Engineer: The site on this DUF3828 domain-containing protein from Sandaracinus amylolyticus mixes nonpolar helical surfaces with charged side chains and exposed backbone. A nanobody has to cover it without stranding polar groups away from water.

The target sequence is: MRRELIAIAVLGMVACDAPRGVDARFSTPEHTIETLLASYGLEDATQEDIRARMAAHERFELRDRASFEACFADLPPGPVGEGLAGWVLGAIAAGRDELRVEIFGDRATVAPREGVRIAMRREDGAWRIVLDESVPSDVRRALDVVAERHDRRAREQGLPTE

The starting nanobody is: QVQLVESGGGLVQAGGSLRLSCVVSGSSGNVLAIGWYRQAPGKQRELVAAIVAGRTPYYVDSVKGRFTISKDNAKKTVYLQMNSLKPEDTADYFCNLGWSILSPLDVWGQGTQVTVSS

A model of the two together, with the target as the first chain:
Amino acid sequence: MRRELIAIAVLGMVACDAPRGVDARFSTPEHTIETLLASYGLEDATQEDIRARMAAHERFELRDRASFEACFADLPPGPVGEGLAGWVLGAIAAGRDELRVEIFGDRATVAPREGVRIAMRREDGAWRIVLDESVPSDVRRALDVVAERHDRRAREQGLPTE
Amino acid sequence: QVQLVESGGGLVQAGGSLRLSCVVSGSSGNVLAIGWYRQAPGKQRELVAAIVAGRTPYYVDSVKGRFTISKDNAKKTVYLQMNSLKPEDTADYFCNLGWSILSPLDVWGQGTQVTVSS
Repeated sequence: MRRELIAIAVLGMVACDAPRGVDARFSTPEHTIETLLASYGLEDATQEDIRARMAAHERFELRDRASFEACFADLPPGPVGEGLAGWVLGAIAAGRDELRVEIFGDRATVAPREGVRIAMRREDGAWRIVLDESVPSDVRRALDVVAERHDRRAREQGLPTE
Repeated sequence: QVQLVESGGGLVQAGGSLRLSCVVSGSSGNVLAIGWYRQAPGKQRELVAAIVAGRTPYYVDSVKGRFTISKDNAKKTVYLQMNSLKPEDTADYFCNLGWSILSPLDVWGQGTQVTVSS
């Protein structure tokens, strides 16, 4: 990883990082991050390709909803949840070659760039992203305002808001 | 509440320069992407320049070397310096903030018109 060495722990420990009874997709912070990327078909995409697609406003398609949802400890339903998860996914994916992972007990942080920290916790052997501790408050406020405008427009058109 | 106000457009002769500004109220240094897009009459809106994840700016090929995107965090303003303007640069220019790669709920400004005369 550039931490190509997120790989430090991954390369040397494949058999040791998946204790008996633990879902290997979530058995380390790095595994959960790869599961998140794969849930959108991004496991092999370079950060440069992802950045170009983000700049172009290209749509990202969900490939595995169950895996995606399982990556989060606290994913809210609906557009707010998609906004929060999408901020985290975008930050991780655009910085995937520069992730810094620090682990302390049942807690971890993933830093895709200076000033951004994605919080994770381990529950029953599975590592999950904690959106409430990861997404900055100014981003959350902006997403709430945008989601509220979306819900108002949908109500005016007779569409469900959740 | 987040609002974007573009300014700096106008009429300019080919070879001239303009600087567009996008003032962001309600700010965020934590957006995933911020950029300039343009739409010529009868055409789809297209990327001009963007800063993604706080990284080196991305430019469409047709403007590389002529346009520069920059950000002043203290003034909450994003700029597009446009040099060596050509008639094909004539368009409405829009500023955009992207908060999520999964949300269709982007924030756009109302645009500023750039007209390049030959």

Analyst: All structures and binding effects here come from computation rather than measurement. Residues are numbered sequentially along each chain, not by an antibody scheme, and each candidate is made from the best design so far.

Engineer: With binder serine 103 to phenylalanine, in CDR3, is the candidate predicted to bind more tightly than the starting design?

Analyst: No, far less tightly. Ser103 only grazes target Gly83, and with phenylalanine there is no reliable model of the complex. The ring may simply lack room. Serine stays.

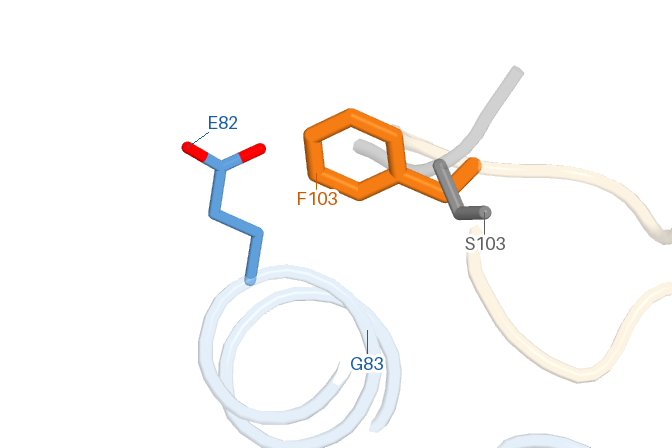
Serine 103 to phenylalanine near target Glu82 and Gly83, with the old side chain gray, the new orange and target residues blue. Here and below, any dashes link polar atoms that lie close in one sampled model; the text goes by what most predictions agree on, which may be fewer bonds.

Engineer: Would glycine 29 to leucine, leucine 32 to arginine, alanine 50 to glycine and aspartate 106 to phenylalanine make the binder better?

Analyst: Probably not; it looks far worse, with no dependable placement. In CDR1, Leu32 normally nestles among target Met54, Trp87, Gly90 and Ala91, a nonpolar patch likely to suit arginine poorly. The other substitutions could also contribute, and none is kept.

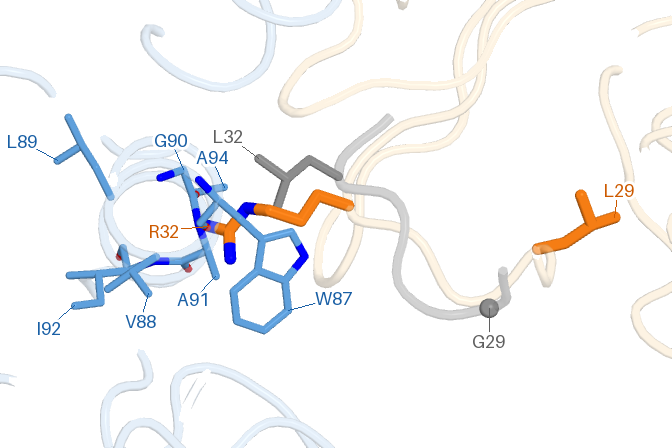
Leucine 32 to arginine and glycine 29 to leucine, overlaid on the earlier pose, with target Trp87, Gly90 and Ala91.

Engineer: Weaker or stronger: the binder with alanine 53 to serine, and tyrosine 58, asparagine 96 and leucine 105 each to lysine?

Analyst: Much weaker, by prediction. In the starting binder, Tyr58 rests on target Ala52 and Ala55, Asn96 hydrogen-bonds to target His57, and Leu105 meets target Val146. The candidate cannot be placed with confidence, perhaps because the lysines bring charge to surfaces that cannot balance it.

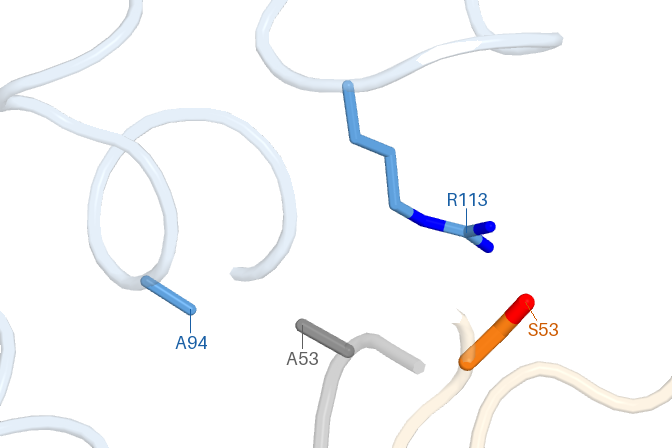
Alanine 53 to serine, overlaid on the earlier pose, with target Ala94 and Arg113.

Engineer: Does aspartate 106 to serine disrupt the binder's association with the target?

Analyst: Yes, predicted association is severely disrupted, and no convincing complex emerges. This CDR3 aspartate only brushes target His57, so its contacts don't explain the loss. The starting design remains the best so far.

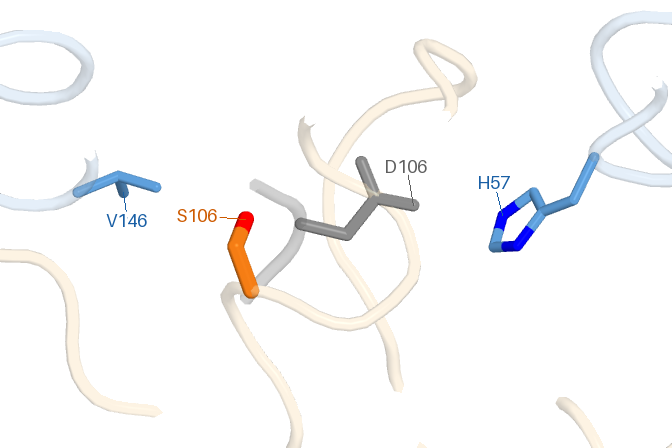
Aspartate 106 to serine, overlaid on the earlier pose, with target His57 and Val146.

Engineer: Tell me plainly whether glycine 29 to aspartate helps or harms binding.

Analyst: It helps in the prediction, and is carried forward. Either residue at this CDR1 position just skims target Asp138, while elsewhere binder Ile101 gains packing against target Gly86. Replacing a flexible glycine may steady the loop, but the local contacts offer no clear cause.

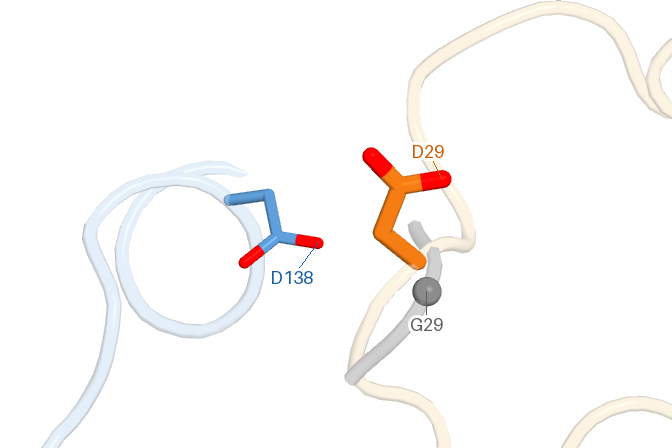
Glycine 29 to aspartate beside target Asp138.

Engineer: Take leucine 32 to tryptophan, arginine 55 to aspartate, isoleucine 101 to asparagine and leucine 105 to tryptophan. Is that expected to bind more tightly than the best design so far?

Analyst: No, far less tightly, and its placement is uncertain. Binder Ile101 ordinarily sits among target Met54, Phe60, Gly86, Leu89 and Gly90. Burying an amide there is probably costly, and the tryptophans may crowd surfaces that fit leucine, though these effects cannot be separated.

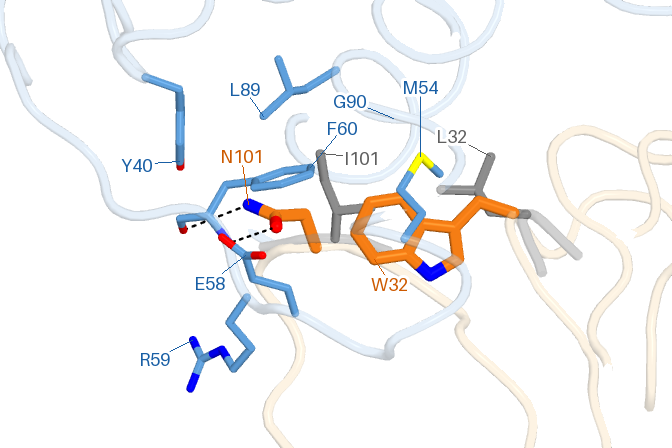
Isoleucine 101 to asparagine and leucine 32 to tryptophan, with target Met54, Phe60, Leu89 and Gly90.

Engineer: Would serine 100 to leucine make the binder better?

Analyst: Probably not; it looks far worse. Ser100, in CDR3, lies against target Gly83 and Gly86 and hydrogen-bonds to the target backbone at Glu82 and Gly83. Leucine gives these up for contact with target Leu143. Glycines let a helix be approached closely, which seems to favor a small hydroxyl-bearing side chain.

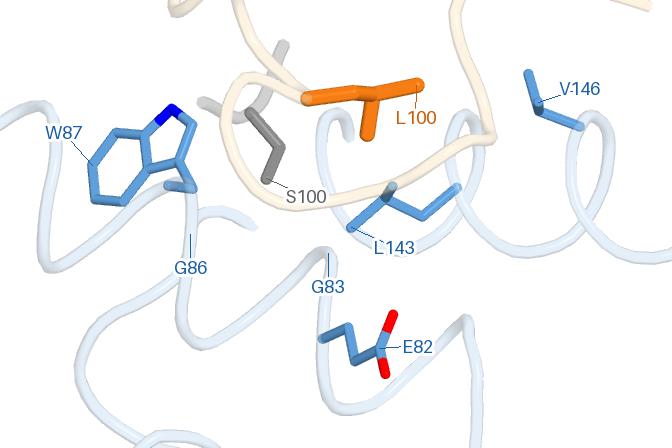
Serine 100 to leucine, with target Glu82, Gly83, Gly86 and Leu143.

Engineer: Weaker or stronger: the binder with tryptophan 99 to leucine?

Analyst: Stronger, as modelled. The CDR3 tryptophan leans on target Val139 and Ala142, whereas leucine meets target Ala142 and Leu143. Binder Val2 also picks up contact with target Ala142. A smaller nonpolar side chain may fit this helix face better. Leu99 joins Asp29 in the best design so far.

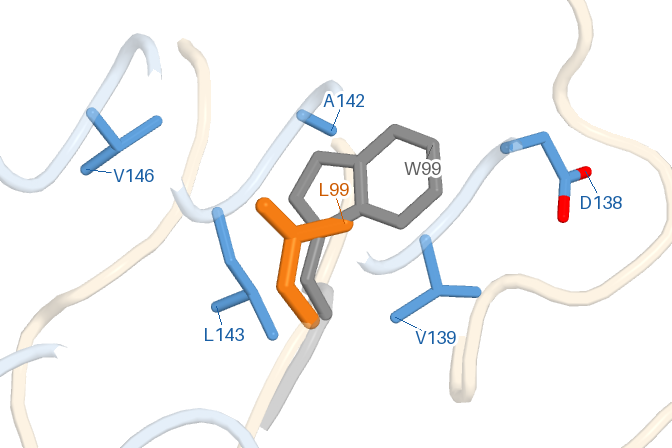
Tryptophan 99 to leucine, with target Val139, Ala142 and Leu143.

Engineer: Does leucine 99 to lysine disrupt association?

Analyst: Yes, computed association is badly disrupted. Leucine's packing against target Ala142 and Leu143 gives way to a complex with no trustworthy arrangement. That surface accommodates tryptophan and leucine, so lysine's charge is the likely problem.

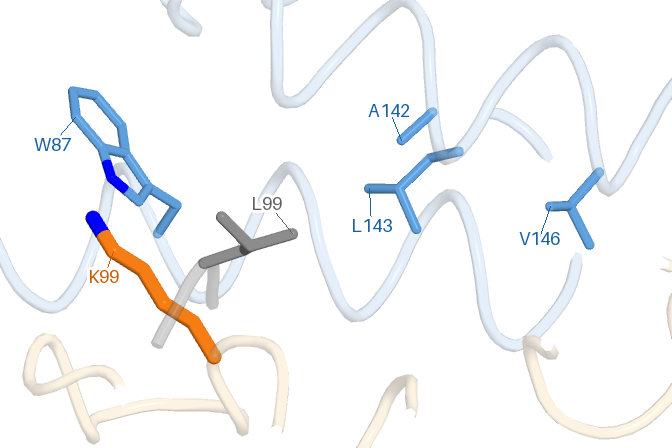
Leucine 99 to lysine, with target Trp87, Ala142, Leu143 and Val146.

Engineer: Tell me plainly whether valine 31 to isoleucine, leucine 32 to lysine, arginine 55 to tryptophan and serine 103 to tyrosine help or harm.

Analyst: They greatly harm predicted binding, leaving no credible docked position. The set puts a charge where binder Leu32 covers target Met54 and Trp87, and a ring at binder position 103, where phenylalanine alone fares badly. Either could matter, but neither is isolated here.

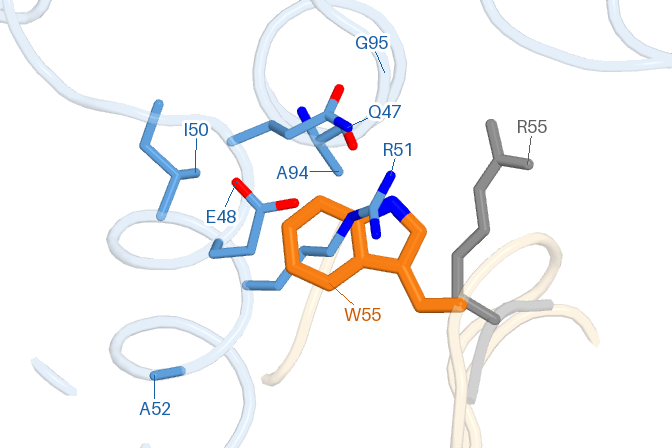
Arginine 55 to tryptophan, overlaid on the earlier pose, with target Glu48, Arg51 and Ala94.

Engineer: With tyrosine 58 to asparagine, serine 100 to aspartate, leucine 102 to serine and leucine 105 to aspartate, is binding predicted to be tighter?

Analyst: No, far looser, and the binder shifts on the target. Its Leu102 normally fills a patch formed by target Tyr40, Phe68, Ala85, Gly86 and Leu89, while its Leu105 covers target Leu143 and Val146. The new Asn58, Asp100 and Ser102 hold no lasting contact, and Asp105 only grazes target His57. Stripping nonpolar surface from CDR3 plausibly contributes.

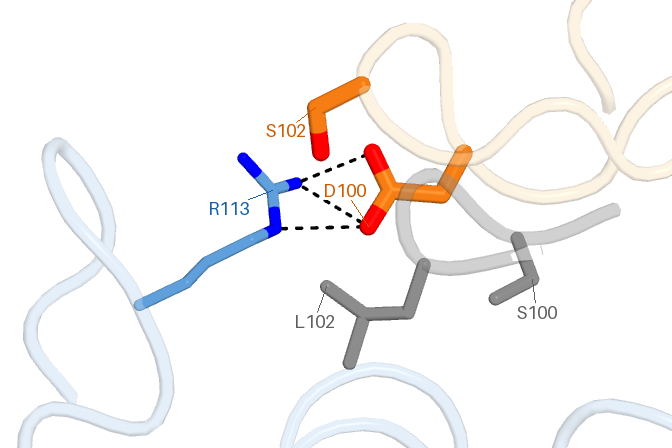
Leucine 102 to serine and serine 100 to aspartate, with the old binder overlaid on the new pose and target Arg113 drawn.

Engineer: Would alanine 50 to tyrosine make the binder better?

Analyst: Probably not; it looks far worse. This CDR2 alanine sits against target Ala55. Tyrosine keeps that contact and reaches target Met54, but binder Asn96 loses its packing against target His57. The ring may wedge apart a close fit, despite touching more of the target itself.

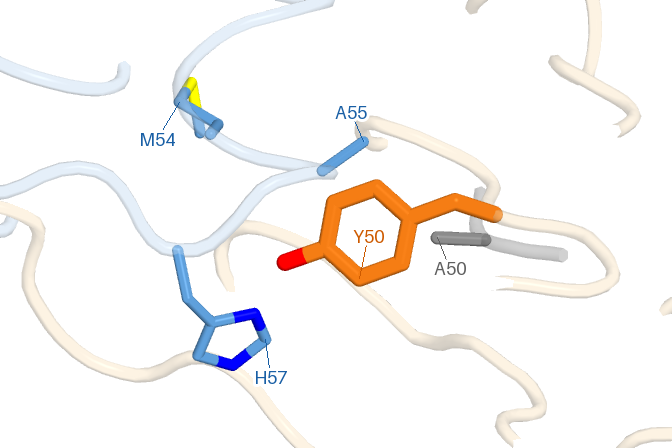
Alanine 50 to tyrosine, with target Met54, Ala55 and His57.

Engineer: Weaker or stronger: the binder with tyrosine 58 to serine?

Analyst: Neither; the prediction is about the same. Tyr58, in CDR2, lies across target Arg51, Ala52 and Ala55 and hydrogen-bonds to the backbone of target Glu48. Serine makes no persistent contact, so those interactions apparently add little net benefit. Tyrosine stays.

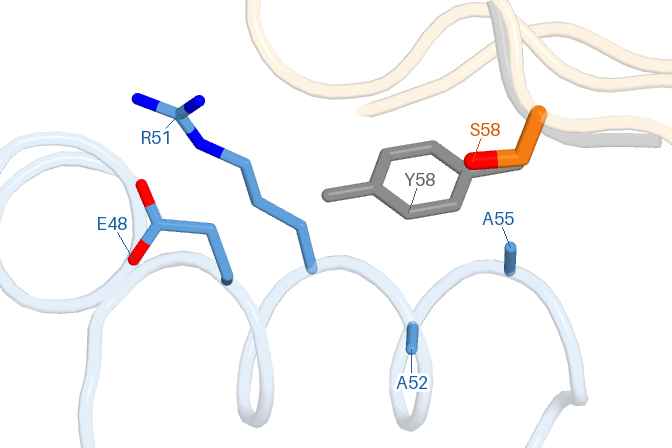
Tyrosine 58 to serine, with target Glu48, Arg51, Ala52 and Ala55.

Engineer: Does alanine 53 to histidine disrupt association?

Analyst: No, modelled association is essentially unaffected. The CDR2 alanine has a backbone hydrogen bond with target Arg113. Histidine instead bonds to the backbone of target Pro112 and touches target Arg51, Ala94, Gly95 and Arg113, while binder Ser27 loses its hydrogen bond to target Asp138. Gains and losses may cancel, and alanine is retained.

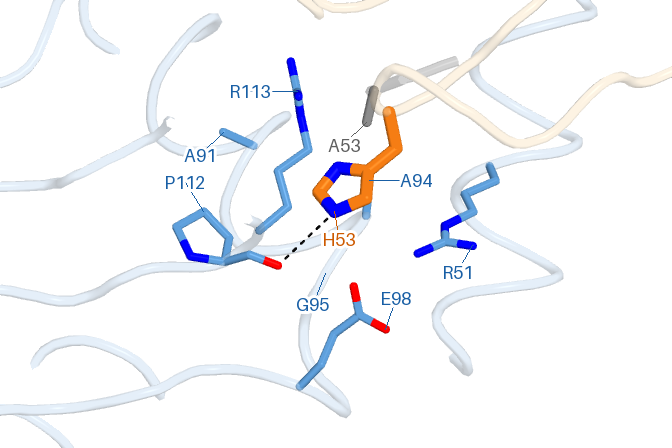
Alanine 53 to histidine, with target Arg51, Ala94, Pro112 and Arg113.

Engineer: Tell me plainly whether serine 27 to valine, valine 52 to leucine, leucine 99 to valine and leucine 102 to valine help or harm.

Analyst: They harm predicted binding. In the binder, Val27 lacks serine's hydrogen bond to target Asp138, and Leu52 loses contact with target Ala55. Val99 still meets target Ala142 and Leu143, but Val102 only skims target Tyr40, Glu82 and Gly86. It may be too short for the patch leucine fills, although the blame could be shared.

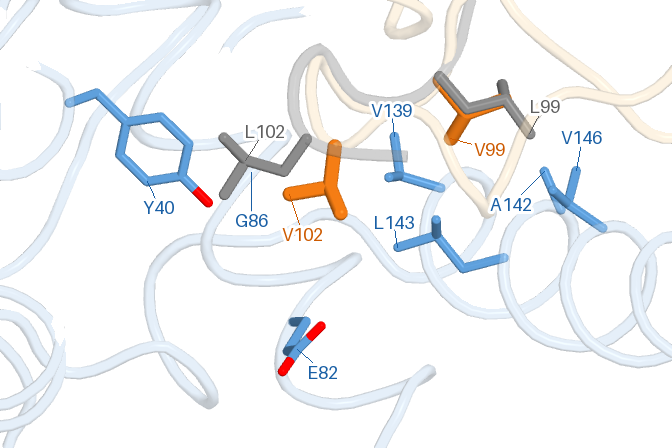
Leucine 102 to valine and leucine 99 to valine, with target Tyr40, Gly86, Ala142 and Leu143.

Engineer: With valine 31 to alanine, arginine 55 to serine, glycine 98 to arginine and isoleucine 101 to valine, is the candidate predicted to bind more tightly than the best design so far?

Analyst: Yes, more tightly, and all four are kept. Where binder Gly98 has no stable contact, Arg98 lies against target His57 and hydrogen-bonds to the target backbone at Met54 and Glu58. Binder Val101 preserves isoleucine's contacts and adds a backbone-to-backbone hydrogen bond with target Phe60.

Binder Ser55 removes a positive charge near target Arg51 but gives up a salt bridge to target Glu98, while binder residue 31 remains marginal. Elsewhere, binder Asp106 replaces binder Tyr37 in hydrogen-bonding to the side chain of target His57. New backbone bonds and reduced repulsion may both help, but no single substitution can take the credit.

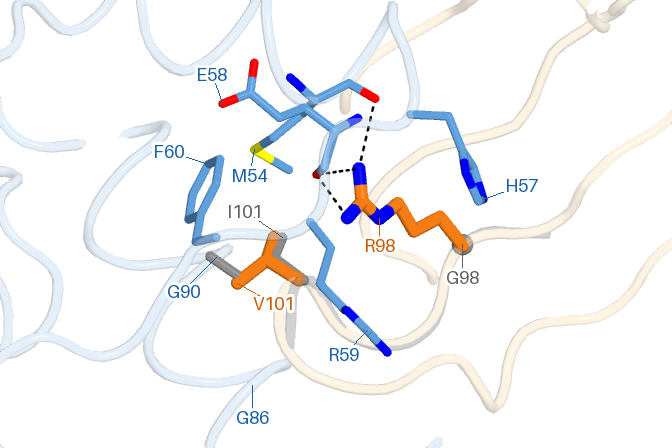
Isoleucine 101 to valine and glycine 98 to arginine, with target Met54, His57, Glu58 and Phe60.

Engineer: Which design is best overall?

Analyst: That one, carrying Asp29, Ala31, Ser55, Arg98, Leu99 and Val101. It is predicted to bind far better than the starting design, with a confidently modelled interface.

Its sequence is: QVQLVESGGGLVQAGGSLRLSCVVSGSSDNALAIGWYRQAPGKQRELVAAIVAGSTPYYVDSVKGRFTISKDNAKKTVYLQMNSLKPEDTADYFCNLRLSVLSPLDVWGQGTQVTVSS

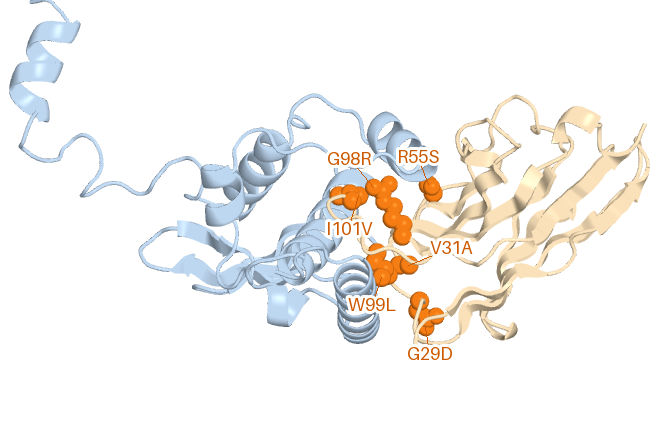
The whole final complex, with the target pale blue, the binder pale orange and side chains that differ from the start as orange spheres.

Engineer: What does this target want from a binder?

Analyst: The predictions favor a core of moderately sized aliphatic side chains. The binder's Leu32 covers target Met54 and Trp87, its Leu99 meets target Ala142 and Leu143, its Val101 sits by target Phe60 and Leu89, and its Leu102 reaches target Tyr40 and Phe68. Of these, only position 99 is examined by single substitutions.

Around that core they favor small residues where the fit is close, as with binder Ala50 and Ser100, and hydrogen-bond donors for exposed target backbone, as with Ser100 and possibly Arg98. Binder Asp29 and Asp106 are also preferred, for less obvious reasons, while positions 53 and 58 tolerate some change.

They argue against charged or polar residues in the nonpolar core, and against bulk at binder positions 50, 100 and 103. Extra contact alone does not promise better predicted binding.